# A nanobody against an ArsR family transcriptional regulator

The target is an ArsR family transcriptional regulator from Bacillota.

Target sequence: MWRNIGGVSVKKTLAITKALADENRLRIIMMVKDREACVCQIVEVIGNAPSTVSKHLSILKAAGLLDSYKQGRWIYYHRPARPSTAVEMALNFVFDSLKDSEVIAQDRLVGKVVCEQDPEELTKWQRER

Starting nanobody, numbered sequentially rather than by an antibody scheme: QVQLVESGGGLVQPGRSLRLSCAASGYPIGNGGMAWYRQAPGKQRELVASIYRTGVLDYADSVKGRFTISRDNGKNTVYLQMNSLKPEDTAVYYCNVRYREYWGQGTQVTVSS

A model of the two together, with the target as the first chain:
Amino acid sequence: MWRNIGGVSVKKTLAITKALADENRLRIIMMVKDREACVCQIVEVIGNAPSTVSKHLSILKAAGLLDSYKQGRWIYYHRPARPSTAVEMALNFVFDSLKDSEVIAQDRLVGKVVCEQDPEELTKWQRER
Amino acid sequence: QVQLVESGGGLVQPGRSLRLSCAASGYPIGNGGMAWYRQAPGKQRELVASIYRTGVLDYADSVKGRFTISRDNGKNTVYLQMNSLKPEDTAVYYCNVRYREYWGQGTQVTVSS
């Protein structure tokens, strides 16, 4: 059965588990579970510096745990449309494990407002405060 | 409860056009991304076209230049315009709310001479 799961390797599995081993990366996964978000929106919810958030996103994307698209100068991140079997299992583990977390619930409430904002206006706001 | 109802499929000759519709209820389609998938007999379901929340479009290489995804938020409906249809486009076509596991029942498209 496992032999038919398309090229699962120790190295690929290790990349996934390493990518999951960070509190803020787990929060980012949950934030983009059912929506799209750009760096400024993730910064607003998670609270880290933009460079730190960008590094987290790079690690997650390299592991296949999220994907992105560009619209103008903005990059929006979202869950992958075609995850590998290993990624799908990993994402389902995170989703199920954290569904009742108070931190995640708060992030989702803030994210509902933040992710509907224009990123141009949000970045101006972030600079001025 | 989210419901997706695809329509507009049928039997057509190669080179002809069809327009598929996906009427959504229980989910405002402007809040997120929408996609069309297709599944031919004996094959895995494949992504055909996407429209992201911001309106950015993405297409499978096999349909670029022939298919167009669009949406009408007022009618809560997503469309797939399929031009220059080929026999290899024969499949059941499904619409999907991206980032969620909401799927329609599918609509059959058959391209045959």

All structures and effects on binding described here are predicted by a model, not measured at the bench.

## The CDR2 and CDR3 contacts

The first trial puts alanine in place of the nanobody's Thr54, in CDR2, and tryptophan in place of its Tyr99, in CDR3. The threonine hydrogen-bonds to target Tyr69 and rests against it, Gln71 and Tyr76. The tyrosine lies across target Asp34, Arg35, Glu36, His78 and Arg79, with a hydrogen bond to Glu36.

The pair scores above the starting design and becomes the reference, the design that further mutations are built on and compared with. Ala54 touches target Tyr69 and Gln71, with a backbone hydrogen bond to the former, while Trp99 covers target Glu36, His78 and Arg79. Elsewhere, the nanobody's Leu47 reaches target Ala81, its Asp58 forms a salt bridge with target Arg82, and its Arg100 hydrogen-bonds to the backbone of target Asp34. The whole face may seat better, but neither mutation can be credited alone.

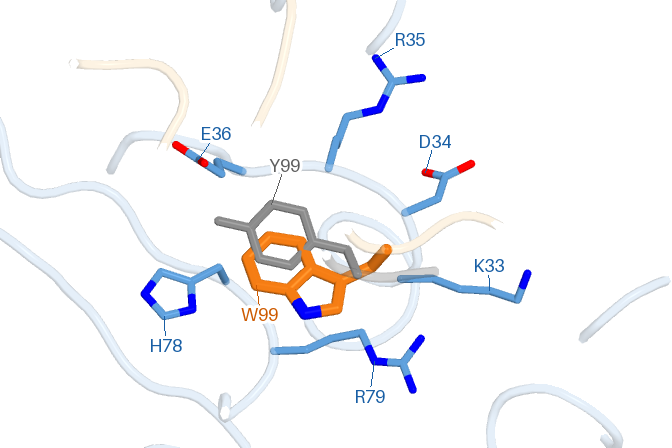
Tryptophan (orange) in place of Tyr99 (gray), with target residues including Asp34, Glu36, His78 and Arg79 in blue. Only one of the repeated predictions is pictured each time, with dashes for its possible hydrogen bonds; a bond that most other predictions lack is treated as absent in the text.

Next comes glutamate in place of Trp99, the nanobody ring lying on target Glu36, His78 and Arg79. This design is far less likely to bind, by the model, and has no reliable docked position. Probably the loss of a broad surface is compounded by bringing a negative charge near target Glu36.

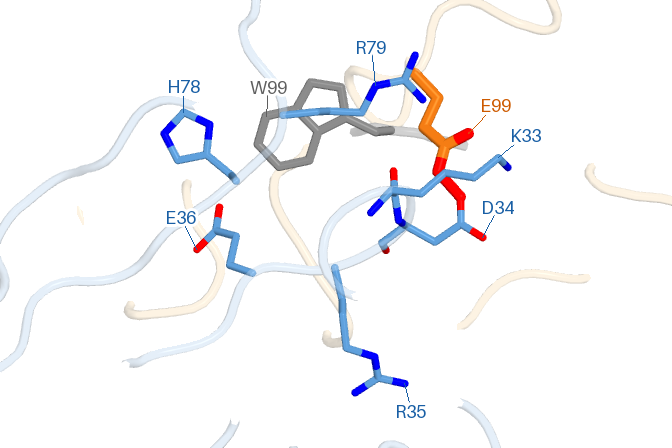
Glutamate in place of Trp99, with target Asp34, Glu36, His78 and Arg79.

The third trial has proline in place of Val56, a CDR2 residue touching target Tyr69 and Gln71. It scores about level with the reference, so valine stays. Proline keeps only the contact with target Tyr69, suggesting that the other adds little here.

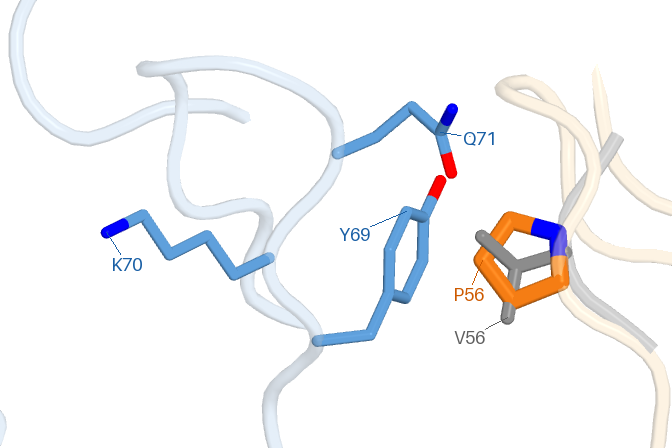
Proline in place of Val56, beside target Tyr69, Lys70 and Gln71.

Back in CDR3, tyrosine goes in place of Arg100, which hydrogen-bonds to the backbone of target Asp34. The variant comes out far behind in the prediction, and the model cannot place it with confidence. A flexible, positive side chain plausibly suits this acidic loop better than a rigid, neutral ring.

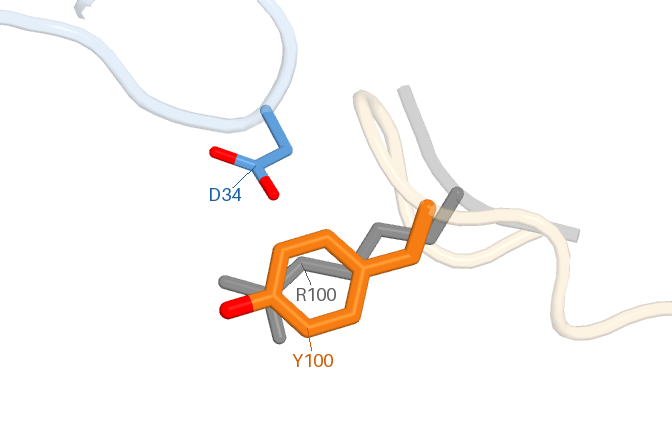
Tyrosine in place of Arg100, beside target Asp34.

The fifth trial puts leucine in place of Arg53, in CDR2, whose contact is a backbone hydrogen bond to target Glu36. The result is expected to be a stronger binder and becomes the reference. Leu53 keeps that bond and also nestles against target Glu36 and Tyr76. Arginine might seem the natural partner for a glutamate, but it makes no salt bridge here, and a compact hydrophobic side chain appears to use the space better.

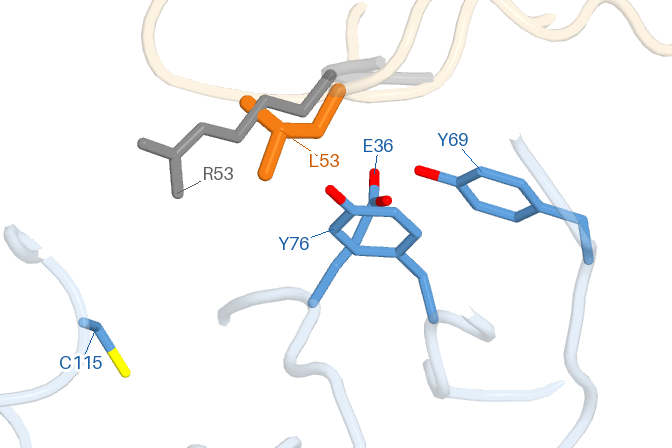
Leucine in place of Arg53, with target Glu36, Tyr69, Tyr76 and Cys115.

With Leu53 in the nanobody, proline is tried again in place of Val56, which still meets target Tyr69 and Gln71. This time it scores far below the reference, with no convincing complex. Proline restricts the backbone, and the altered loop may tolerate that less well, but the contacts do not explain the difference.

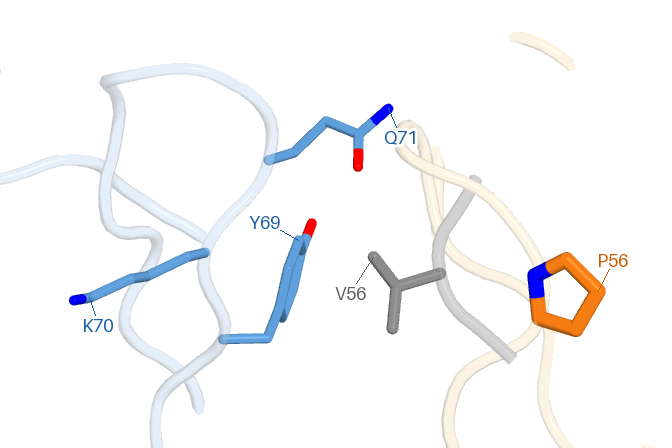
Proline in place of Val56, overlaid on the earlier design's pose, with target Tyr69, Lys70 and Gln71.

## CDR1 and the neighboring loops

The seventh trial places alanine in place of Gly33, a CDR1 residue that only grazes target Glu36. The prediction is essentially unchanged, and glycine is retained. Alanine is just as marginal a contact, and the nanobody's Leu53 no longer packs against that glutamate.

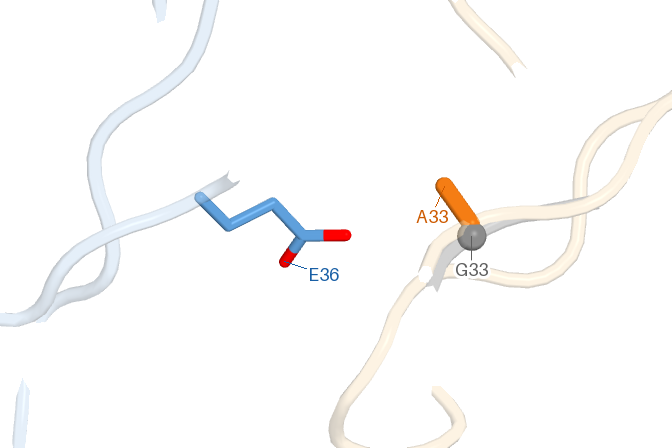
Alanine in place of Gly33, near target Glu36.

The next trial combines glutamine in place of Gly33 with tyrosine in place of Leu53. The glycine skims target Glu36, while the leucine has its backbone bond to that residue and leans on both it and target Tyr76. A much weaker binder is predicted, with an uncertain orientation. Both side chains grow, so crowding around the glutamate is plausible, though either could be responsible.

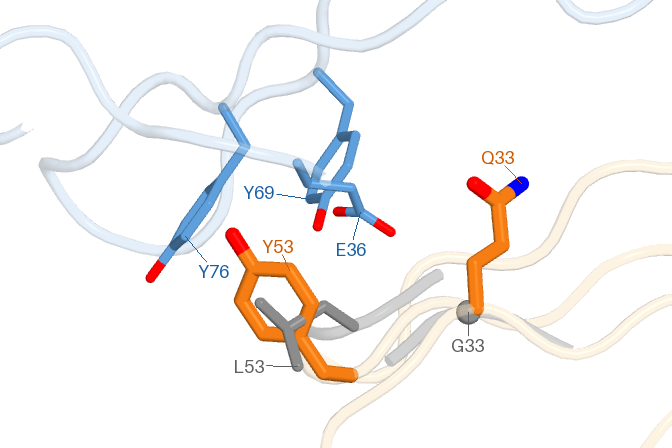
Glutamine in place of Gly33 and tyrosine in place of Leu53, overlaid on the earlier pose, with target Glu36, Tyr69 and Tyr76.

In the ninth trial, valine stands in place of Tyr52, the CDR2 ring spanning target Glu36, Tyr69 and His78. The design falls far behind in the prediction and finds no dependable fit. Valine is presumably too short to bridge the target's loop and strands as the ring does.

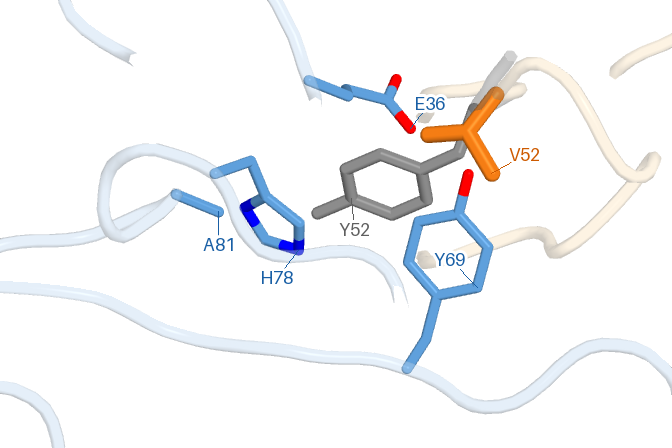
Valine in place of Tyr52, overlaid on the earlier pose, with target Glu36, Tyr69, His78 and Ala81.

Glutamate then goes in place of Arg98, a CDR3 residue that just brushes target Asp34 and Ala81. By the model, binding becomes far less likely, and no trustworthy complex emerges. Such light contacts hardly account for this. Reversing a charge near the target's acidic loop may cause repulsion, or the arginine may help shape CDR3.

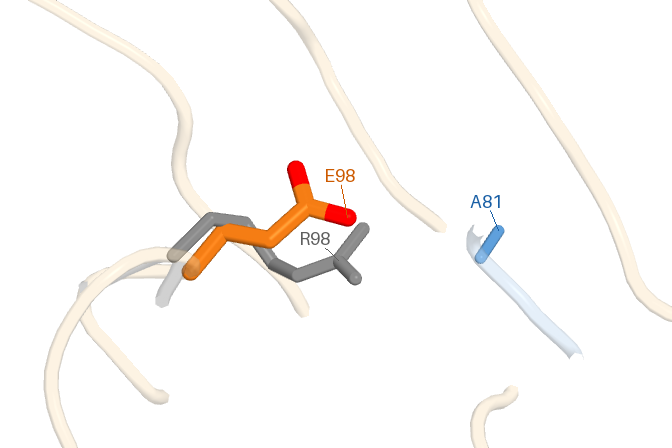
Glutamate in place of Arg98, overlaid on the earlier pose, with target Ala81.

The eleventh trial pairs alanine in place of Gly33, at the fringe of target Glu36, with proline in place of Val56, which contacts target Tyr69 and Gln71. Together they come out ahead in the prediction, and both pass into the reference.

Ala33 still only grazes the target's glutamate, and Pro56 rests on target Tyr69. The nanobody's Arg100, now packed against target Asp34, is no longer close to the like charge of target Arg35. That relief may help, but the direct contacts do not show why a neutral mutation and a damaging one should be favorable together.

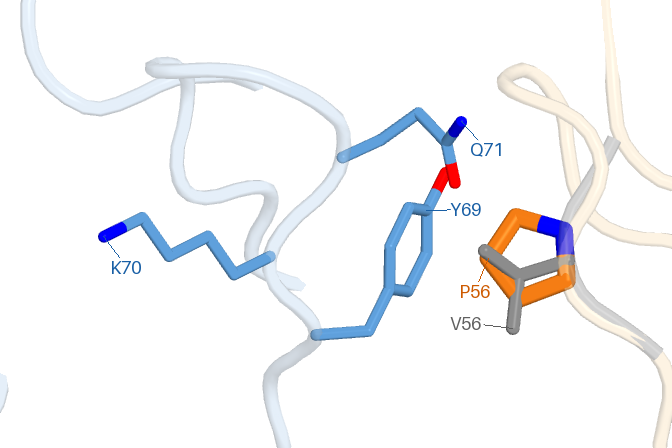
Proline in place of Val56, with target Tyr69, Lys70 and Gln71.

## The aromatic residues around target His78

The twelfth trial puts phenylalanine in place of both Tyr52 and Leu53 in CDR2. The tyrosine touches target Glu36, Tyr69 and His78, and the leucine target Glu36 and Tyr76. This variant scores far below the reference and cannot be docked with any certainty. The missing hydroxyl may matter, or a ring may fit poorly at position 53. Both designs with an aromatic residue there fare badly, but each carries a second mutation.

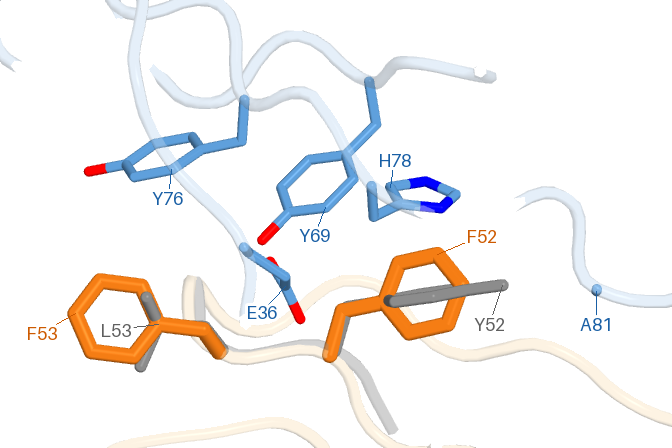
Phenylalanines in place of Tyr52 and Leu53, with target Glu36, Tyr69, Tyr76 and His78.

Next, glutamine in place of Asp58 accompanies tyrosine in place of Trp99. The CDR2 aspartate pairs with target Arg82, and the tryptophan covers target Glu36, His78 and Arg79. The model expects a much weaker binder and leaves its placement unresolved. Neutral glutamine cannot form the salt bridge, and tyrosine offers a smaller ring. The starting design does dock with Tyr99, but that is not enough to assign the loss to the glutamine.

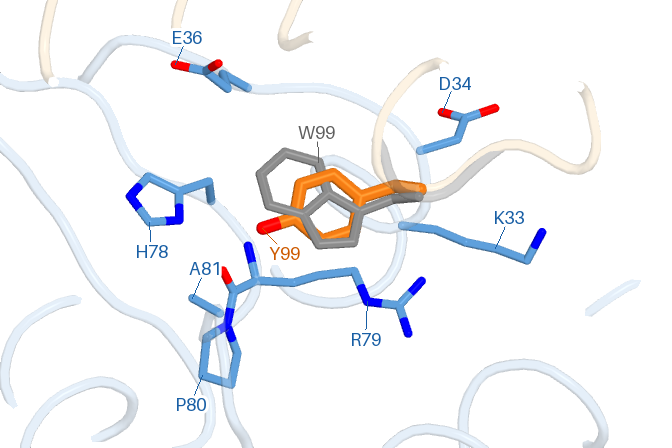
Tyrosine in place of Trp99, overlaid on the earlier pose, with target Asp34, Glu36, His78 and Arg79.

The fourteenth trial has tryptophan in place of Tyr52, which lies on target Glu36, Tyr69 and His78, and threonine in place of Arg100, which lies on target Asp34. The prediction puts it far behind the reference. Trp52 keeps the tyrosine's partners and adds target Ala81, but Thr100 makes no consistent contact, and the nanobody's Trp99 loses target Glu36. The larger ring may displace its neighbor, or removing the arginine may loosen CDR3.

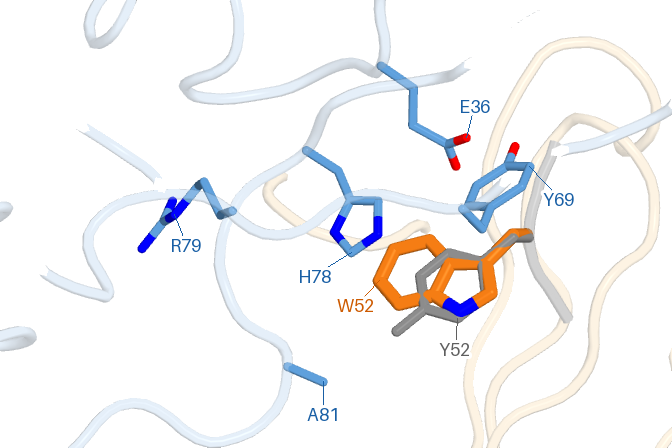
Tryptophan in place of Tyr52, with target Glu36, Tyr69, His78, Arg79 and Ala81.

Another pairing puts glycine in place of Tyr52 and aspartate in place of Pro56. Both original CDR2 residues touch target Tyr69, and the tyrosine also reaches target Glu36 and His78. The design is far less likely to bind, by the model, which settles on no clear arrangement. Removing the ring probably leaves a gap, and a carboxylate may be costly to bury against the target's tyrosine, though the effects cannot be separated.

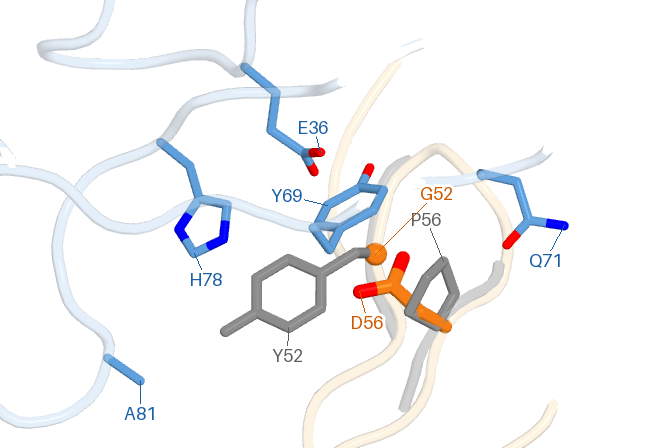
Glycine in place of Tyr52 and aspartate in place of Pro56, overlaid on the earlier pose, with target Glu36, Tyr69, Gln71 and His78.

## The interface as a whole

The best design is that of the eleventh trial, carrying Ala33, Leu53, Ala54, Pro56 and Trp99. It scores far above the start, and its interface is confidently predicted.

Final sequence: QVQLVESGGGLVQPGRSLRLSCAASGYPIGNGAMAWYRQAPGKQRELVASIYLAGPLDYADSVKGRFTISRDNGKNTVYLQMNSLKPEDTAVYYCNVRWREYWGQGTQVTVSS

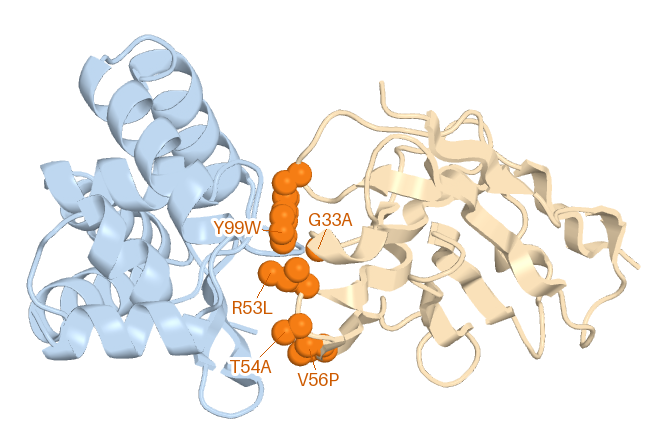
The final complex, with the target pale blue, the nanobody pale orange and the side chains that differ from the start as orange spheres.

The predictions favor an aromatic center, with the nanobody's Tyr52 and Trp99 sharing target Glu36 and His78. Against the target strands bearing Tyr69, Gln71 and Tyr76, they favor modest nonpolar side chains in CDR2: Leu53 and Ala54, which also make backbone hydrogen bonds, and Pro56, which helps only alongside the nanobody's Ala33.

Around that center, the preferred design matches the target's charges. Its Arg100 lies against target Asp34, with its Arg98 nearby, while its Asp58 pairs with target Arg82 and its framework Leu47 covers target Ala81 and Arg82.

The predictions argue most directly against glutamate at nanobody position 98 or 99, a small side chain at 52 and tyrosine at 100. On the weaker evidence of paired mutations, they also discourage other rings at 52, aromatic residues at 53, glutamine at 33, aspartate at 56 and loss of the charge at 58.